Researcher: The target is a venom allergen 3-like protein from Myrmicinae ants, possibly just one domain of it, and the binder is an antibody Fv.

Target: MPDLTWDNELEEIAQRWVIQCNFGHDQCRDVGRFAVGQNAAIGYSSGENRFTVESFIQSWYDEVALFDRNQVSRYQFDPNTGHYTQVVWADTTTIGCGLINYNSYGWNTKYLVCNYGPSGNWIGQKIYEIKY

Starting antibody: VH: DVQLQESGPSLVKPSQTLSLTCSVTGDEMIIVSRSWIRKFPGNRLEYMGYVTDEGGTSYNPSLKSRISITRDTSKNQYYLDLNSVTTEDTATYYCANGLLDYWGQGTLVTVSA VL: DIVLTQSPATLSVTPGNSVSLSCRASQSSLNSAHWYQQKSHESPRLLIKADGTRASGIPSRFSGSGSGTDFTLSINSVETEDFGMYFCQQYYNGLMTFGGGTKLEIK

Predicted complex (target, then binder):
Amino acid sequence: MPDLTWDNELEEIAQRWVIQCNFGHDQCRDVGRFAVGQNAAIGYSSGENRFTVESFIQSWYDEVALFDRNQVSRYQFDPNTGHYTQVVWADTTTIGCGLINYNSYGWNTKYLVCNYGPSGNWIGQKIYEIKY
Amino acid sequence: DVQLQESGPSLVKPSQTLSLTCSVTGDEMIIVSRSWIRKFPGNRLEYMGYVTDEGGTSYNPSLKSRISITRDTSKNQYYLDLNSVTTEDTATYYCANGLLDYWGQGTLVTVSA
Amino acid sequence: DIVLTQSPATLSVTPGNSVSLSCRASQSSLNSAHWYQQKSHESPRLLIKADGTRASGIPSRFSGSGSGTDFTLSINSVETEDFGMYFCQQYYNGLMTFGGGTKLEIK
Repeated sequence: MPDLTWDNELEEIAQRWVIQCNFGHDQCRDVGRFAVGQNAAIGYSSGENRFTVESFIQSWYDEVALFDRNQVSRYQFDPNTGHYTQVVWADTTTIGCGLINYNSYGWNTKYLVCNYGPSGNWIGQKIYEIKY
Repeated sequence: DVQLQESGPSLVKPSQTLSLTCSVTGDEMIIVSRSWIRKFPGNRLEYMGYVTDEGGTSYNPSLKSRISITRDTSKNQYYLDLNSVTTEDTATYYCANGLLDYWGQGTLVTVSA
Repeated sequence: DIVLTQSPATLSVTPGNSVSLSCRASQSSLNSAHWYQQKSHESPRLLIKADGTRASGIPSRFSGSGSGTDFTLSINSVETEDFGMYFCQQYYNGLMTFGGGTKLEIK
């Protein structure tokens, strides 16, 4: 799977979104170049927050355990695996992420948002090519 | 560590709505999807549905006219409503995370006149 | 939709012996099966993931195999703590389906 290239515009949009400290998806994330896919993750700790960017991305990838491999050739919407399918989406070439650490009602909180361009998760499209 | 606990009434009358709460507690928490599963007398398991971290839902087609799964992320609580229950809905109800690798302890709900 | 049929319904075994539990799917799939254990008065516990690997903390005496429509959970040298219910589960075409279960009991 080809490596993603870091995209400063996608990062800037992601960072503007996360600093609002409101867990959810940005409805205004698309750019002039393409539609933008988005993965979000948030973790809380009563002590030192040990969640890493890597651990959040791993949690998105771990959705592969629920992934129906018959969908590879023709994607079907499944919110249980939507983070995973965006991570592995072959036509996506760029990524930019925002991260914030803050206190929320006594919880040490990390909130990560990653924007992917061009967006994955198009119903009916291939997720990636199967190699022989 | 994350702990899941189901709560709600243990007895519900036929035709009423069964309402359960899944409480998520611990020293560390991550917002993830949550599932509801039930075990009937005779040990048959049935997957009921889930709610995602963004509030999207998916339901077992056999239940989709009667089921609602919702959440309150500020309380880290997840809810199951099952309408128009009959004695066939008597079961132990579990919540779990969406990967089904963490399950609550379960709560028995009996539907009886 | 898919139906998972587990056999036998009950399996009696003397501790120390090895057993195999069967799960048959009504339709072939690229996915394999998950396996869960449920002991009396406990919640289900994931044993074997659909990729055939053991879940974290599961002893090496448990292993899963199979493809297509036939899946097997093997328990080498059954221990007294292994008695209880075993379920296979498959995620297929957007639905999670459980098998009917096999009760493993002391002979």

Numbering runs sequentially along each chain. Where does the antibody sit?

Modeller: Heavy CDR-H1 lies along the target strand containing I42 and Y44, while CDR-H2 meets target F23, H25 and P79. CDR-H3 and the light chain gather around target L66 and the loop after it. All structures and binding effects here are predictions from modelled interfaces, not measurements.

Researcher: Heavy I30 in CDR-H1 rests against target F51 and F56, and heavy G98 in CDR-H3 grazes target L66. Does I30M/G98Q hold the target more firmly?

Modeller: Yes, more firmly by prediction, so it becomes the baseline. The methionine keeps both aromatic contacts and reaches target S59. The glutamine hydrogen-bonds to target E63 and the N80 backbone, which glycine has no side chain to do. Either change could be responsible.

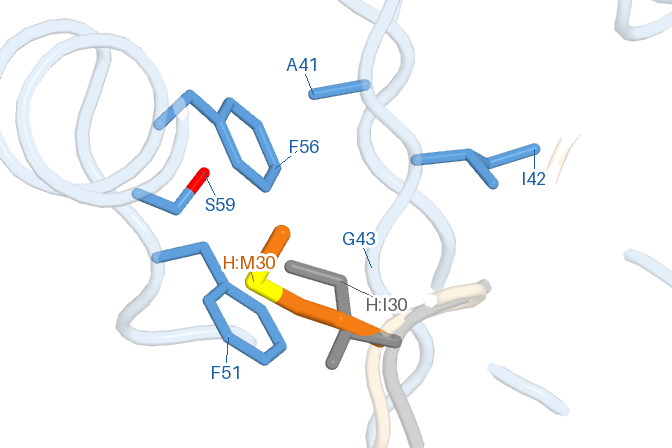
Heavy I30M near target F51, F56 and S59, with the old side chain gray, the new one orange and the target blue. Throughout, dashed lines are the polar contacts of just the one model drawn; the discussion ignores those that don't recur across predictions.

Researcher: Light L30 in CDR-L1 touches target R69 and N70. Light Y91 in CDR-L3 touches target L66 and hydrogen-bonds to D78. Does L30D/Y91F enhance affinity?

Modeller: No, predicted affinity is comparable, and the baseline stays. The aspartate retains only target R69 and the phenylalanine only L66. The lost hydroxyl bond may matter little, or be offset by the new negative charge near the arginine.

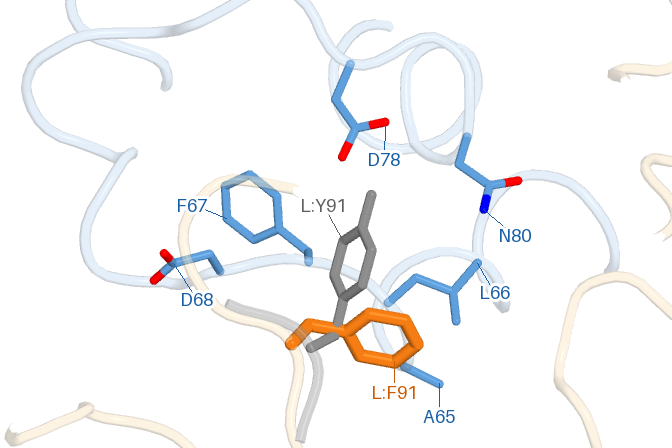
Light Y91F near target L66, D78 and N80.

Researcher: Heavy Y50 in CDR-H2 lies against target P79 and N80, and heavy L99 in CDR-H3 against target D62 and L66. Does Y50H/L99I improve the fit?

Modeller: No, modelled binding worsens. The histidine hydrogen-bonds to target N80 but leaves P79, while the isoleucine adds target A65. The new contacts may not repay the smaller ring or the altered branching.

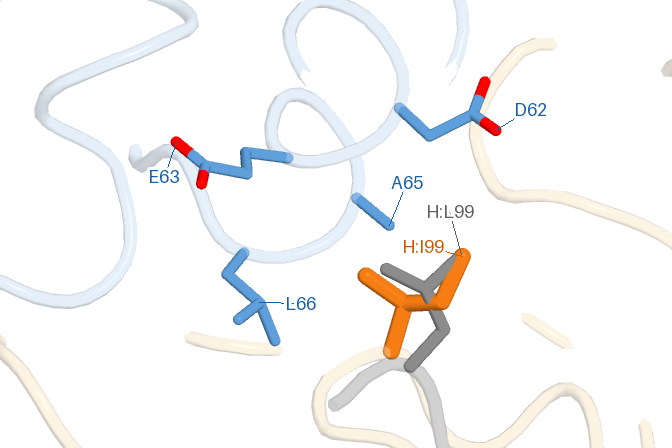
Heavy L99I near target D62, A65 and L66.

Researcher: With those same contacts at stake, does heavy Y50V/L99R attach better?

Modeller: No, it is expected to attach about as before. The valine hardly reaches target N80, the arginine trades target L66 for A65, and heavy Q98 loses its bond to target E63. Positive charge near acidic target D62 might compensate, though no salt bridge appears.

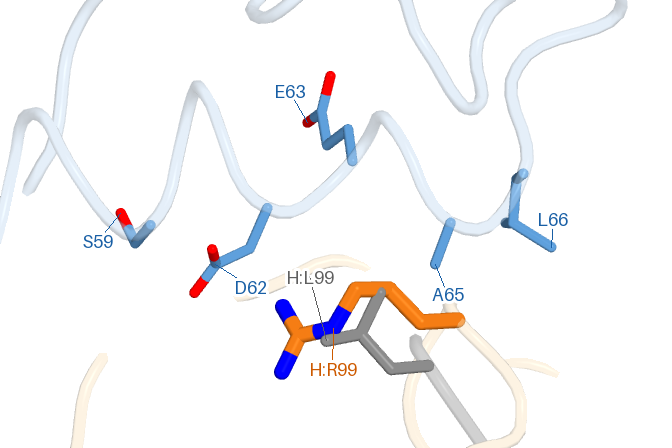
Heavy L99R near target D62, E63, A65 and L66.

Researcher: In CDR-H1, the heavy D27 backbone bonds to target S45 and S46. Heavy M29 pairs its backbone with target Y44 and touches W107. How does D27P/M29I alter recognition?

Modeller: Predicted recognition improves, and both changes carry forward. The backbone bonds persist, with no new contact from either residue. Proline restricts the backbone and isoleucine favors extended conformations, so the loop may be better shaped to follow the target strand.

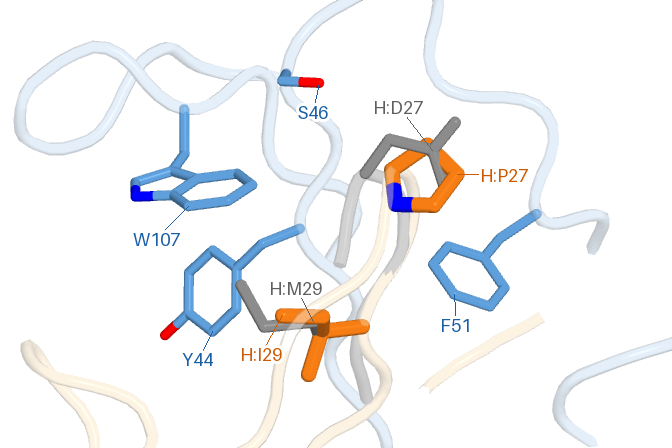
Heavy D27P/M29I near target Y44, S46 and W107.

Researcher: Heavy I31 touches target I42 and Y44 and pairs its backbone with I42. Heavy T57 in CDR-H2 has no lasting contact. Is the hold firmer with I31A/T57P?

Modeller: Yes, the computed hold is firmer, making this the baseline. The alanine keeps only the backbone pairing, and the proline stays off the target. Nearby, heavy E54 shifts its packing from target H25 to F23. Less crowding or a stiffer CDR-H2 could help, but the contacts don't settle it.

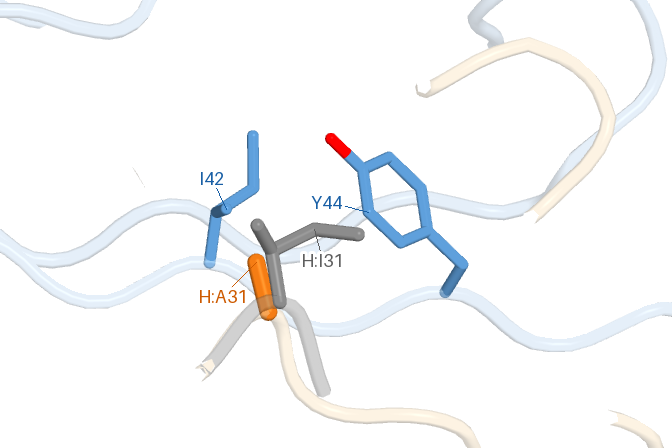
Heavy I31A beside target I42 and Y44.

Researcher: Heavy I29 pairs with target Y44 and, in this baseline, touches W107. Light L30 meets target R69 and N70, and the light N93 backbone in CDR-L3 bonds to target D68. Does heavy I29V with light L30Y/N93R raise affinity?

Modeller: No, predicted affinity is diminished. The valine loses target W107, the tyrosine loses a backbone bond to N70, and the arginine leaves D68. Light N31 also gives up its bonds to target D68 and R69, so a disturbed polar network is a plausible cause.

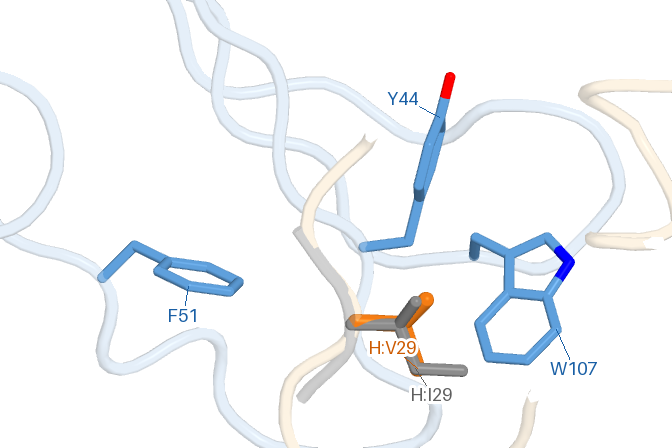
Heavy I29V near target Y44, F51 and W107.

Researcher: Heavy E54 touches target F23 and hydrogen-bonds to H25. Heavy L100 in CDR-H3 makes no steady contact, and light S29 in CDR-L1 only brushes target N70. Does heavy E54Q/L100F with light S29Y improve complementarity?

Modeller: Yes, modelled binding improves, and all three join the baseline. The phenylalanine reaches target L66, the glutamine keeps F23 but loses H25, and the tyrosine remains peripheral. Light K49 now meets target A65, though some light-chain hydrogen bonds go. Enclosing the hydrophobic L66 more fully may explain the gain, but no variant isolates that change.

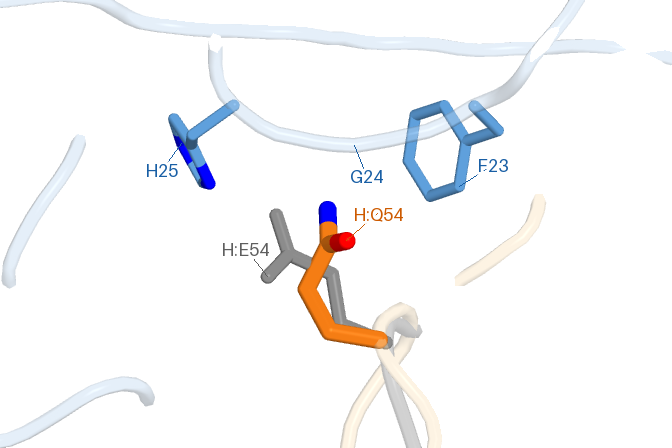
Heavy E54Q near target F23 and H25.

Researcher: Heavy Q54 rests on target F23, while light L95 in CDR-L3 is off the interface. Does heavy Q54D with light L95I attach better?

Modeller: No, predicted attachment is about the same. The aspartate still meets target F23 and the isoleucine stays clear, suggesting that this contact tolerates a shorter, charged side chain.

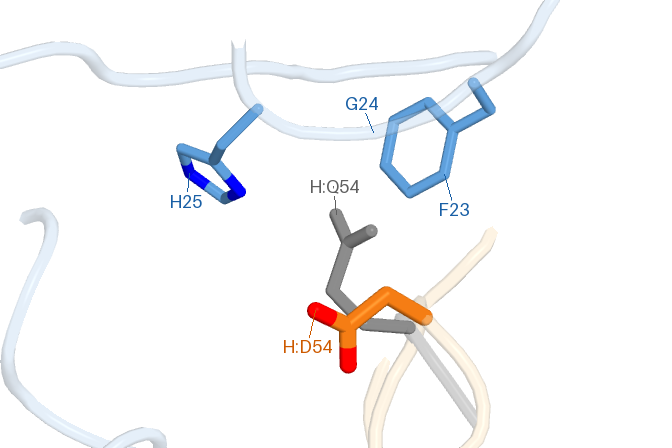
Heavy Q54D near target F23 and H25.

Researcher: Light G52 in CDR-L2, like light L95, has no steady target contact. What does G52N/L95I do to recognition?

Modeller: Computed recognition is essentially unchanged. Neither new side chain engages the target, and losing the contacts from heavy L99 to target E63 and light K49 to target A65 seems to cost little.

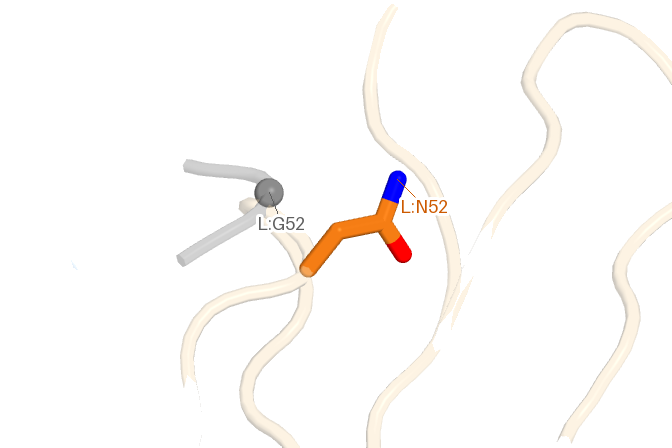
Light G52N, with no target residue close enough to draw.

Researcher: Light N31 in CDR-L1 hydrogen-bonds to target N70 and, through its backbone, to D68. Does heavy Q54D with light N31I/G52N bind more firmly?

Modeller: No, it is predicted to bind less firmly. The isoleucine loses both bonds and just leans on target R69. The other two changes have each appeared in neutral variants, which points to N31I: a hydrocarbon side chain cannot replace the amide's bonding to this polar loop.

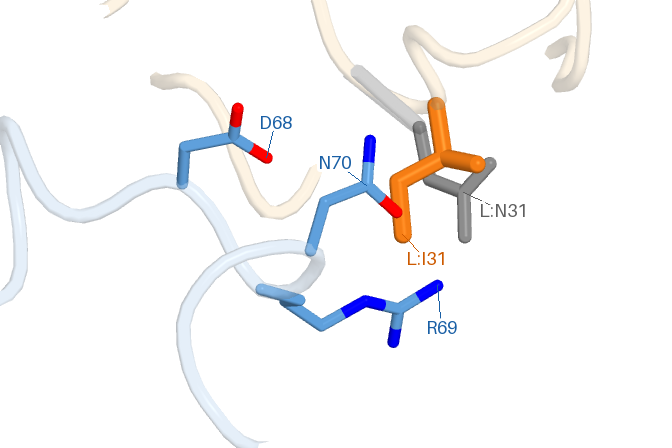
Light N31I near target D68, R69 and N70.

Researcher: Light Y29 brushes target N70, light L30 now rests on target D68, and light D51 in CDR-L2 skims target V64, A65 and F67. Does Y29R/L30F/D51Y enhance affinity?

Modeller: No, expected affinity is comparable. The arginine's backbone bonds to target N70, the phenylalanine spreads across L66, F67 and D68, and the tyrosine bonds to the F67 and R69 backbone. Why these additions bring no gain is unclear.

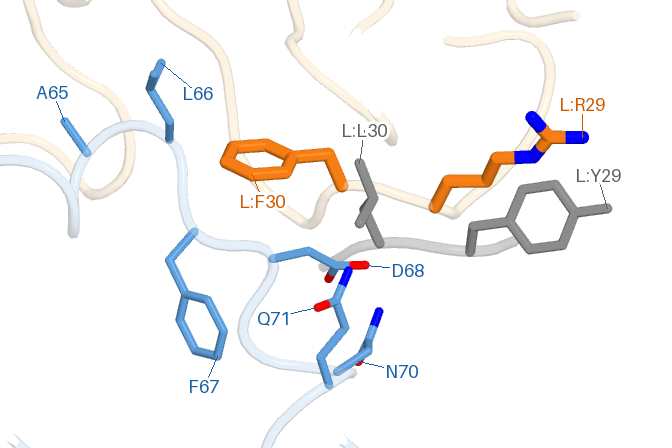
Light Y29R/L30F near target L66, F67, D68 and N70.

Researcher: Heavy L99 touches target D62, E63 and L66, and light Y29 is at the rim. Does heavy L99F with light Y29L fit better?

Modeller: No, predicted binding worsens. The phenylalanine keeps the same neighbors and the leucine has none. Heavy Q98 loses its bond to target N80, and heavy framework S74 leaves target Y105 and W107. The rigid ring may nudge the heavy chain out of position.

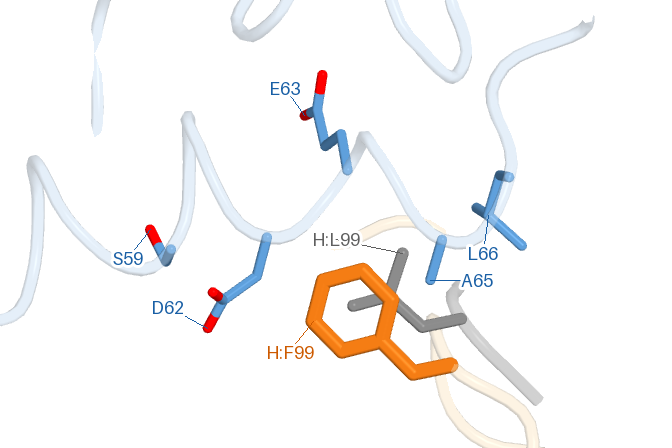
Heavy L99F near target D62, E63 and L66.

Researcher: Heavy E28 lies against target R50 and F51, bonding to the R50 backbone. Light A50 in CDR-L2 pairs its backbone with target A65 and touches L66. Does heavy E28T with light A50M attach better?

Modeller: No, modelled attachment is about as before. The threonine keeps only target F51, while the methionine preserves the alanine's contacts. The R50 interaction looks dispensable, unless the methionine offsets its loss.

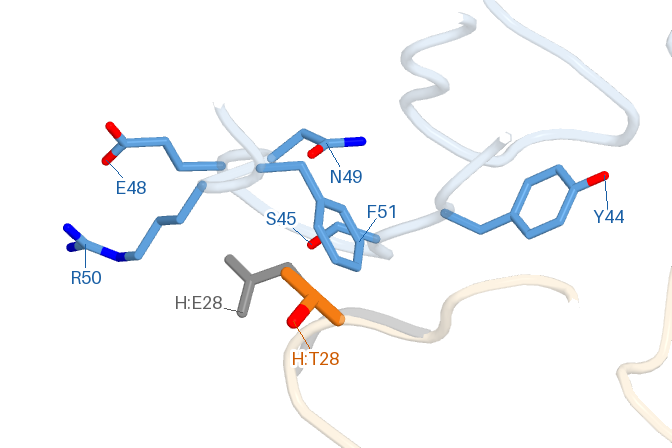
Heavy E28T near target R50 and F51.

Researcher: Heavy I29 holds its backbone pairing with target Y44, and light Y92 in CDR-L3 grazes target Q71 and Q76. How does heavy I29F with light Y92F affect recognition?

Modeller: Recognition worsens in the prediction. The heavy-chain ring gains contact with target Y44 and W107, and the light-chain ring with D68. However, heavy E28 leaves target R50 and heavy S74 loses its W107 bond. Extra bulk may displace the neighbors, though either change could contribute.

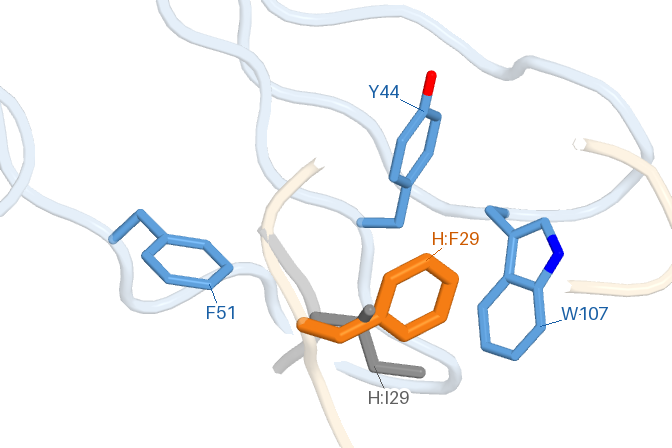
Heavy I29F near target Y44, F51 and W107.

Researcher: The heavy P27 backbone bonds to target S45, beside heavy E28 on target R50 and F51. Is the hold firmer with P27D/E28S?

Modeller: No, the predicted hold is far weaker. The aspartate bonds to target S46 and forms a salt bridge with R50, and the serine bonds to S45. Yet heavy S33, Q54 and S74 lose links to target N80, F23 and W107 respectively. Since E28T was tolerated, losing the proline's restraint is the likelier cause, although serine may contribute.

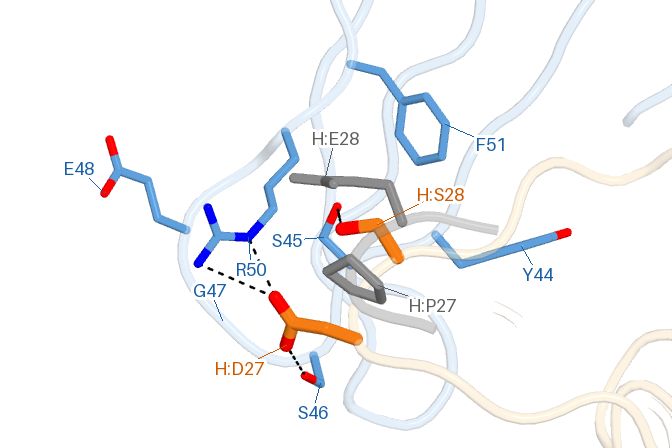
Heavy P27D/E28S near target S45, S46, R50 and F51.

Researcher: Heavy T52 in CDR-H2 touches target P79, and light L30 touches target D68. Does heavy T52I with light L30W raise affinity?

Modeller: No, computed affinity is diminished. The isoleucine loses target P79, heavy Q54 slips off target F23, and the tryptophan gains no new partner. CDR-H2 may seat less well, though the bulky tryptophan could share the cost.

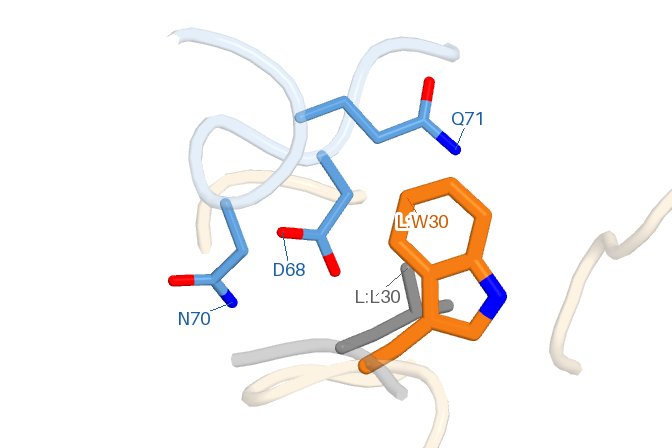
Light L30W near target D68, N70 and Q71.

Researcher: Which design is best overall?

Modeller: The one carrying heavy D27P/M29I/I30M/I31A/E54Q/T57P/G98Q/L100F and light S29Y. It is predicted to bind far better than the start, with a confidently modelled interface.

Final antibody: VH: DVQLQESGPSLVKPSQTLSLTCSVTGPEIMAVSRSWIRKFPGNRLEYMGYVTDQGGPSYNPSLKSRISITRDTSKNQYYLDLNSVTTEDTATYYCANQLFDYWGQGTLVTVSA VL: DIVLTQSPATLSVTPGNSVSLSCRASQSYLNSAHWYQQKSHESPRLLIKADGTRASGIPSRFSGSGSGTDFTLSINSVETEDFGMYFCQQYYNGLMTFGGGTKLEIK

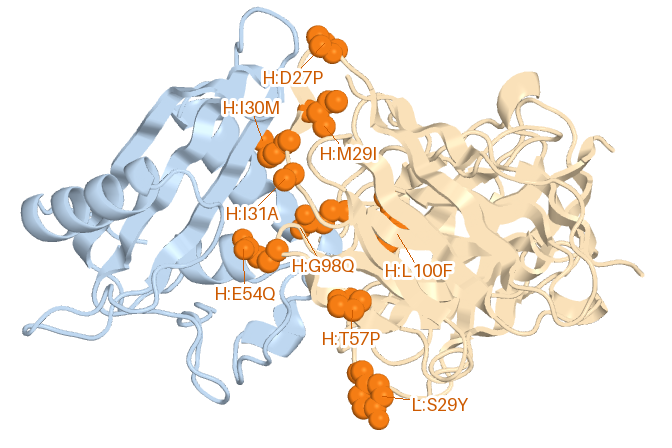
The final complex, with the target pale blue, the binder pale orange and side chains that differ from the start as orange spheres.

Researcher: What does this target want from a binder?

Modeller: The predictions favor a CDR-H1 that pairs its backbone with target I42 and Y44, with proline at heavy 27, isoleucine at 29 and a small residue at 31. Heavy M30 suits the aromatic patch of target F51 and F56.

They also favor surrounding target L66 with hydrophobic side chains, here heavy L99 and F100 and light Y91. The polar surface nearby suits amides: heavy Q98 for target E63 and N80, and light N31 for target D68 and N70. Heavy Y50 and T52 cover target P79, while heavy 54 seems tolerant.

The changes to avoid are removing the heavy 27 proline, making light 31 hydrophobic and, more tentatively, placing large rings at heavy 29 or 99. Most of this is inferred from combined changes, but extra local contacts repeatedly fail to improve predicted binding when others are lost elsewhere.